Designing a minibinder against a YbjN domain protein

A tryptophan on one of the target's helices is the landmark of this site. Valines on the same helix and the edge of a β-sheet lie nearby. The target is a YbjN domain-containing protein from Eubacteriales, and the binder is an 81-residue miniprotein.

Target sequence: MSLFRLLYEILSQNGWEFDFDDKNGIIKLEISGINTDFYSFLLVDEEQESLLCNTHIKQRIPPSKRLEVCDFMCRVNYELVNGNLEMDMDNGEIRYRTYLDLADAHPSQDQILNVIWNGVVGFDTYYPGLMKLIYGDYTAEEAAAFCSEDI

Starting binder: MRRRVFLFWLKARDEDGRRVVVKVVVIVIEEDGDGEETVYQANIDPDDPDELRRFLSRALPGDEDLVDRLVRVYRRRLRER

In the starting model, the binder's first strand pairs with the target's sheet edge around S32. Binder F8 sits among the target's I31, G33, W117, V120 and V121, while V25 and I27 on the binder's second strand also meet W117.

All structures and outcomes here are computed, with a predicted interface deciding each comparison and nothing measured in the lab. Each variant is made from the baseline, meaning the best design so far, and compared with it.

1. F to W at position 6, together with R to Q at position 77, comes out far behind in the prediction. In the baseline, F6 on the first strand rests against the target's V121, D124 and T125, and R77 on the second helix hydrogen-bonds to the backbone of target G33. The variant has no reliable placement. The larger ring may crowd the target helix, or glutamine may fall short of that backbone.

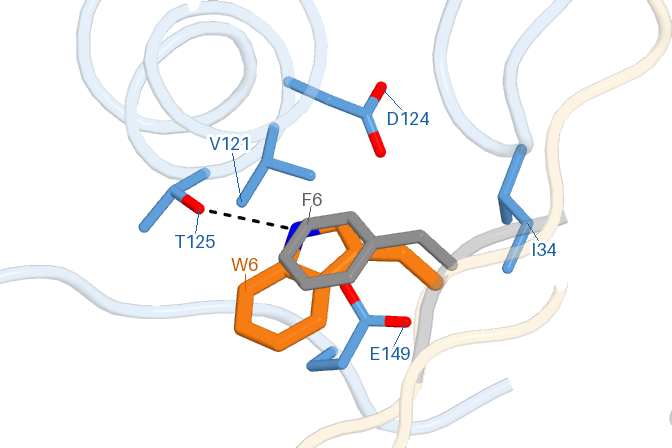
F to W at position 6 near target V121, D124 and T125, with the old side chain gray, the new one orange and target residues blue. In every panel, a dashed line is a polar contact in that particular model; the discussion ignores those that don't recur across predictions.

2. With I to A at position 27 and L to I at position 70, the prediction falls a long way behind. Binder I27 lies against target W117, whereas L70 on the second helix only grazes target I34. The model cannot place this variant dependably. Alanine plausibly uncovers part of the tryptophan, though a β-branched isoleucine could also disturb the binder's helix.

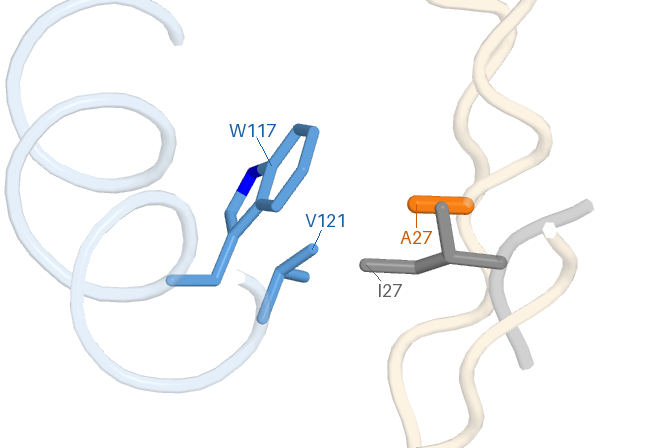
I to A at position 27, beside target W117 and V121.

3. L to I at position 10 plus V to I at position 22 comes out ahead in the prediction. On the first strand, I10 keeps leucine's contact with target W16 but loses the one with I31. On the second, V22 has no consistent partner, while the longer I22 reaches the target's W16 and E17. Extra nonpolar cover for W16 is a reasonable explanation, although neither mutation is tried alone. Both enter the baseline.

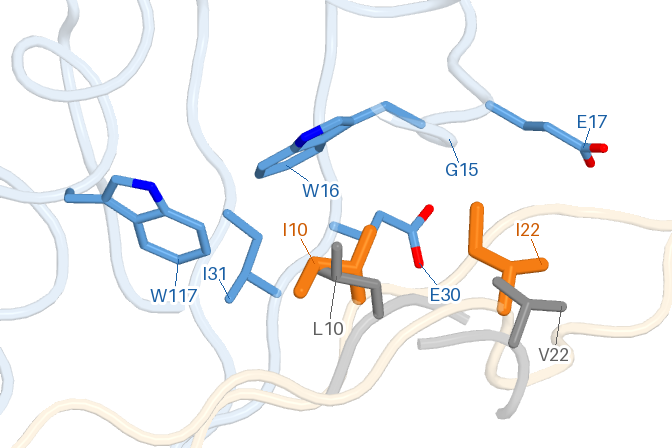
L to I at position 10 and V to I at position 22, near target W16, E17 and I31.

4. The variant carrying R to Q at position 3 and A to E at position 12 lands well behind in the prediction. Binder R3 just brushes target I151, and A12 sits against target E17. Putting one carboxylate beside another could cause repulsion, but with two mutations and no trustworthy model of the complex, that remains a guess.

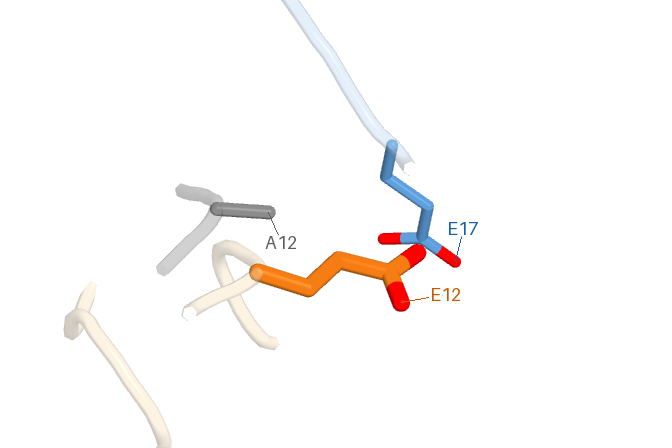
A to E at position 12 beside target E17, with the variant laid onto the baseline's pose.

5. F to V at position 8 and Q to A at position 41 together put the prediction far behind. The binder's F8 ring bridges the target's sheet and helix, while Q41 on the third strand hardly meets target W117. No convincing binding mode emerges. Valine may be too short to span that hydrophobic pocket, though the mutation at 41 could contribute.

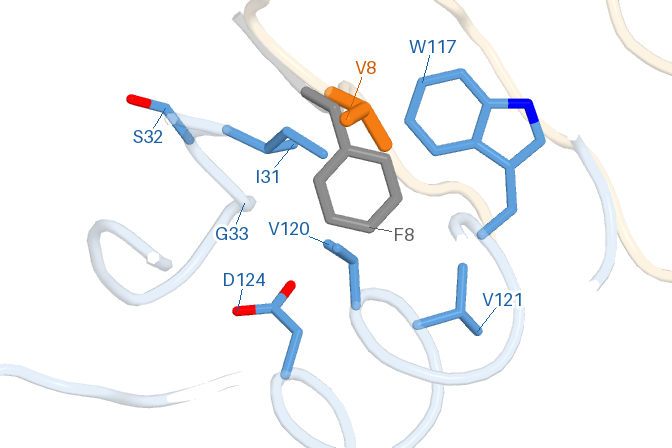
F to V at position 8, among target I31, W117, V120 and V121.

6. R to V at position 2 comes out about level in the prediction. In the binder's N-terminal loop, R2 hydrogen-bonds to the backbone of target S148 and touches S148 and D150. Valine retains only the D150 contact. These interactions between chain ends apparently add little, and the baseline keeps R2.

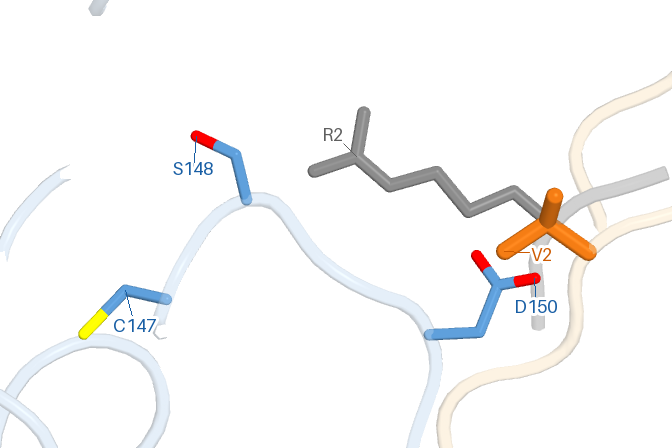
R to V at position 2, near target C147, S148 and D150.

7. On its own, F to W at position 8 comes out far behind in the prediction. Phenylalanine fits among the target's I31, G33, W117, V120 and V121, but with tryptophan the binder's position becomes uncertain. Both side chains are aromatic, so the likely problem is an indole too bulky for the pocket.

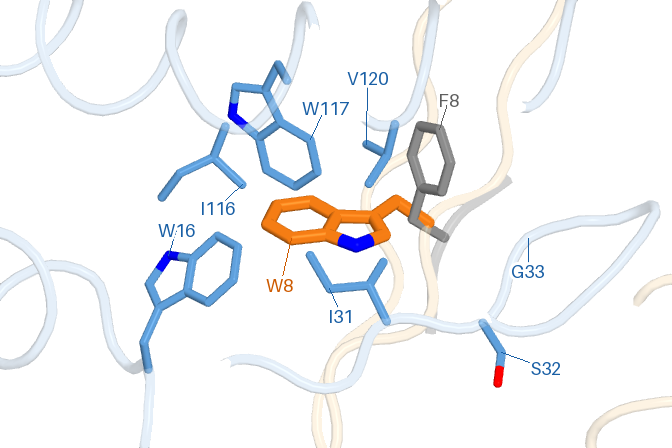
F to W at position 8 near target I31, W117 and V120, with the variant laid onto the baseline's pose.

8. L to K at position 7 also drops the prediction far behind. Binder L7, on the first strand, leans against I34 in a target loop, and the lysine variant finds no dependable pose. A charged, flexible side chain is probably a poor substitute in this hydrophobic pairing.

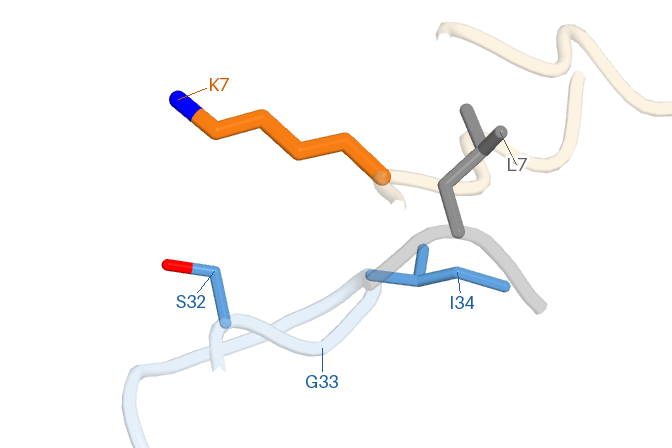
L to K at position 7, beside target S32, G33 and I34.

9. The prediction is essentially unchanged by M to I at position 1. Neither residue makes lasting contact with the target from the binder's tip. Elsewhere, binder K23 picks up a contact with target W16, to no evident benefit. M1 stays.

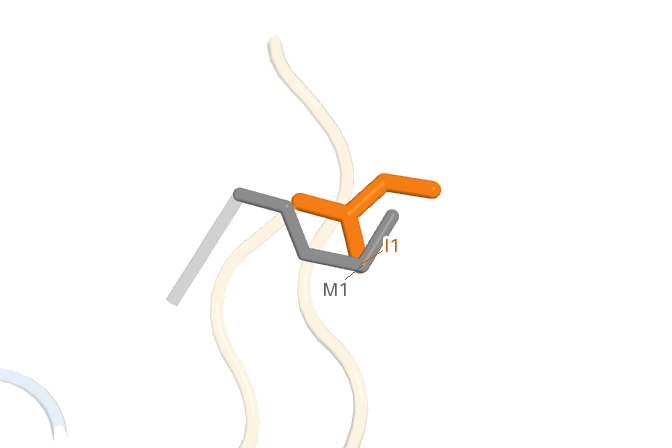
M to I at position 1, with no target residue close enough to draw.

10. Combining I to Y at position 10 with V to W at position 25 leaves the variant far behind in the prediction. In the baseline, I10 meets target W16 and V25 meets target W117. The variant cannot be positioned with any certainty. Either large ring might overfill a space that a compact aliphatic side chain already occupies.

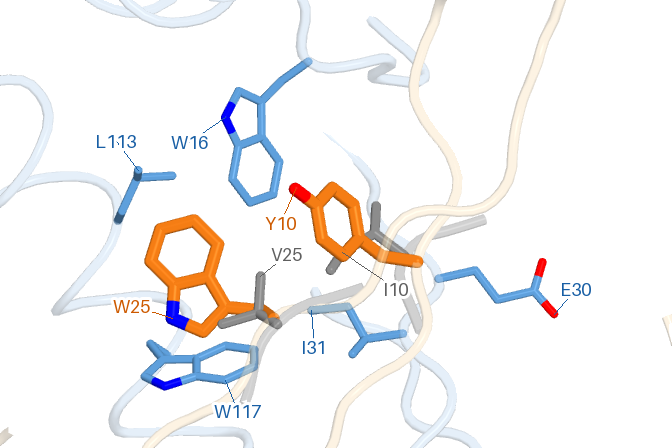
I to Y at position 10 and V to W at position 25, near target W16 and W117.

11. W to F at position 9, paired with K to Q at position 23, moves ahead in the prediction. Binder F9 preserves the backbone hydrogen bond to target S32 while giving up contact with G33. At 23, lysine's bond to the target's N14 backbone gives way to a glutamine bond with W16. Binder F8 also gains target D124 and I10 regains I31, though I22 loses E17. The strand may be seated better, but the credit belongs to the pair, and both mutations carry forward.

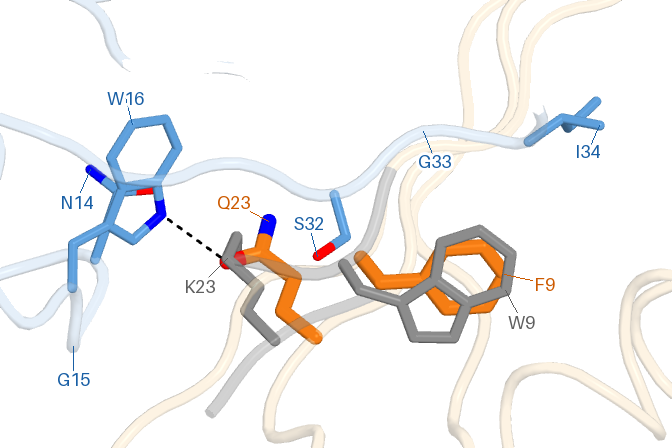
W to F at position 9 and K to Q at position 23, near target N14, W16 and S32.

12. F to L at position 8 neither gains nor loses much in the prediction. Binder F8 now contacts the target's I31, G33, F38, W117, V120, V121 and D124, of which leucine keeps only W117 and V120. Binder R4 also loses its bond to target T125, while R77 gains one to the T36 backbone. The contacts do not explain the tie, but a medium-sized hydrophobe seems sufficient here. The baseline retains F8.

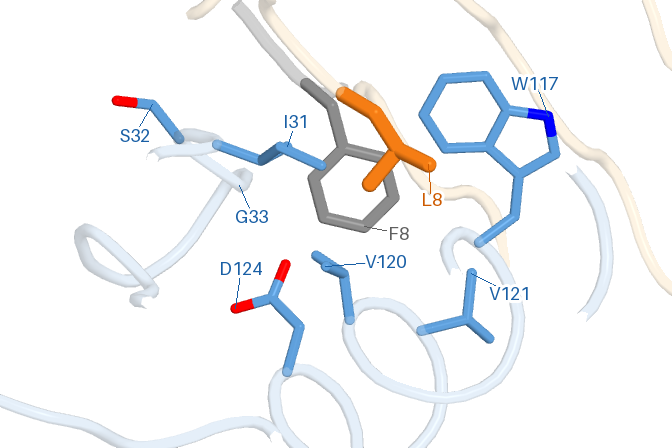
F to L at position 8, among target I31, W117, V120 and V121.

13. F to W at position 9 with Q to A at position 23 comes out behind in the prediction. W9 recovers contact with target G33, and binder K11 gains hydrogen bonds to target E30 and S32. However, A23 scarcely reaches target W16 and cannot replace glutamine's hydrogen bond, and binder F8 loses target D124. This supports the F9 and Q23 combination without separating their contributions.

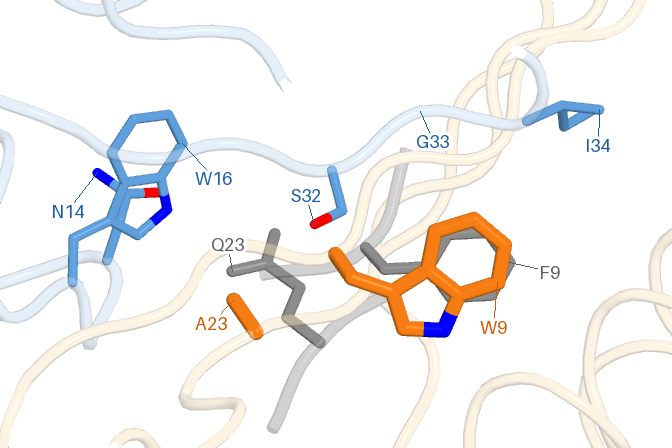
F to W at position 9 and Q to A at position 23, near target W16, S32 and G33.

14. R to L at position 3 and F to T at position 8 send the prediction far behind. Binder R3 has only glancing contact with target D150 and I151, while F8 fills the central pocket. The model offers no credible arrangement for the variant. Threonine is short and polar, making it the likelier cause, although the other variant that mutates R3 also falls far behind.

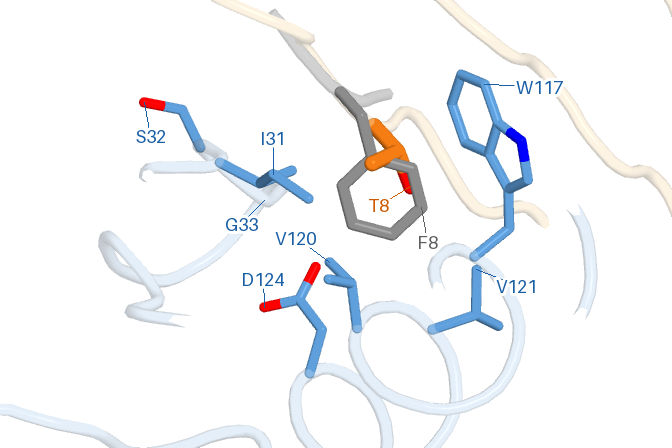
F to T at position 8, among target I31, W117, V120 and V121.

15. The pairing of R to Q at position 2 and Q to E at position 23 falls behind in the prediction. Q2 loses arginine's bonds to the target's C147 and S148 backbone, keeping contact with D150. E23 still hydrogen-bonds to target W16. Since valine is tolerated at 2, the new charge at 23 is suspect, though both mutations make the binder more negative against an acidic target.

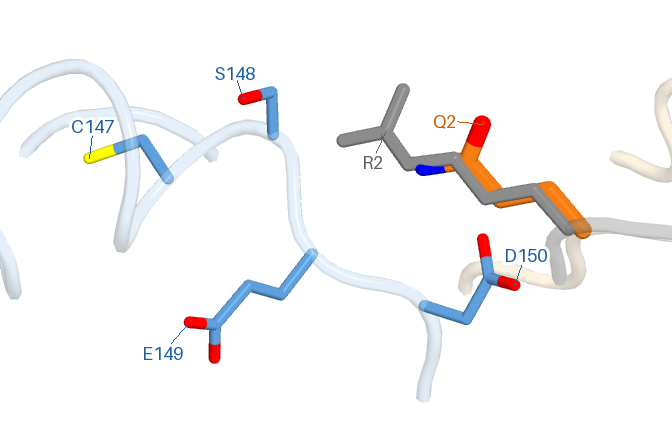
R to Q at position 2, near target C147, S148 and D150.

16. E to V at position 37 comes out ahead in the prediction and joins the baseline. Neither side chain on the binder's third strand consistently touches the target. Elsewhere, binder K11 gains a backbone pairing with target E30 and a hydrogen bond to S32, while R2 lets go of target C147 and S148. The effect looks indirect: valine favors β-strands, and removing a negative charge may suit this target.

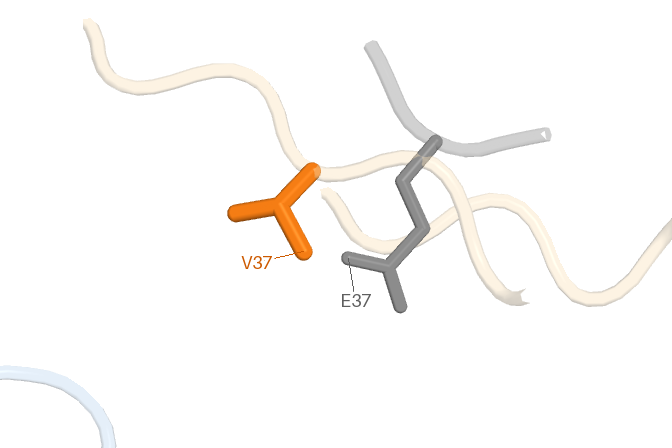
E to V at position 37, with the old binder laid onto the new pose and no target residue close enough to draw.

17. V to T at position 25 plus I to V at position 27 ends up behind in the prediction. T25 still meets target W117 but brings a hydroxyl to a nonpolar surface. The shorter V27 loses isoleucine's contacts with target W117 and V121. Binder F8 gains target W117 but loses F38, and K11 loses its backbone pairing with target E30. Thinner hydrophobic cover over the helix probably contributes, as it may with alanine at 27.

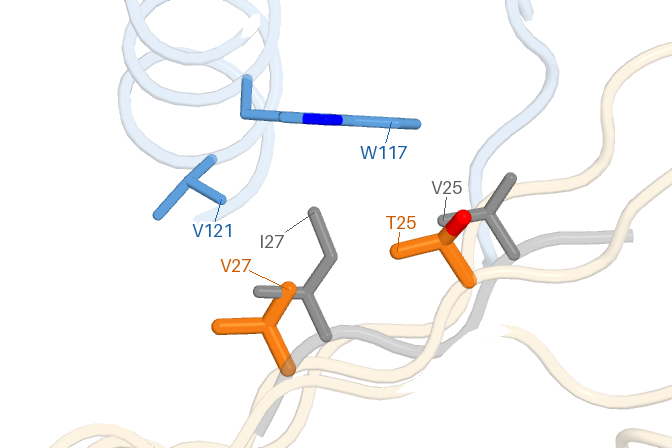
I to V at position 27 and V to T at position 25, beside target W117 and V121.

18. I to H at position 22 comes out far behind in the prediction. Isoleucine lies against target W16 and E17, whereas histidine touches only G15. Binder R13 and R19 gain salt bridges to target E17, but K11 loses its hold on E30 and S32. The polar ring seems to cover W16 poorly, and the new charge pairs apparently cannot compensate.

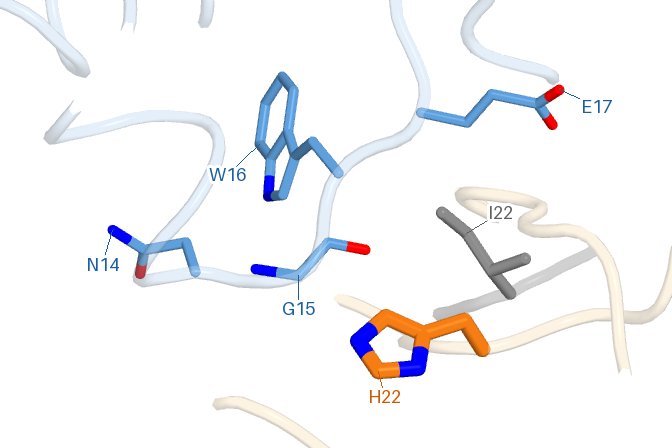
I to H at position 22, near target G15, W16 and E17.

The best design overall is variant 16, which carries I10, I22, F9, Q23 and V37. It comes out far ahead of the start in the prediction, and its interface is modelled with confidence.

Final binder: MRRRVFLFFIKARDEDGRRVVIQVVVIVIEEDGDGEVTVYQANIDPDDPDELRRFLSRALPGDEDLVDRLVRVYRRRLRER

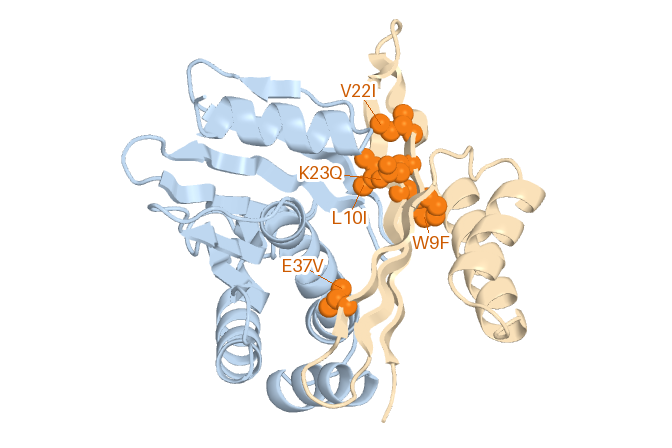
The final complex, with the target pale blue, the binder pale orange and side chains that differ from the start as orange spheres.

The predictions favor a binder that extends the target's sheet, pairing the backbones of binder F9 and K11 with target S32 and E30, and covers the neighboring hydrophobic surface. Position 8 needs a well-sized hydrophobe, with phenylalanine and leucine about equal. Leucine at 7 suits target I34, and isoleucine at 22 suits W16. Paired mutations give less direct support for F6 against the target helix, compact aliphatic residues at 10, 25 and 27 around W16 and W117, and F9 combined with a neutral hydrogen-bonding glutamine at 23.

At the rim, the final model has binder R13 and R19 forming salt bridges with target E30, and R77 and R81 with target D37. Away from the interface, valine is preferred to glutamate at binder position 37, while positions 1 and 2 appear tolerant. The predictions argue most directly against tryptophan at 8, lysine at 7 and histidine at 22. More tentatively, they discourage short side chains at 8 or 27, larger rings at 6, 10 or 25, and added negative charge near the target's W16 and E17.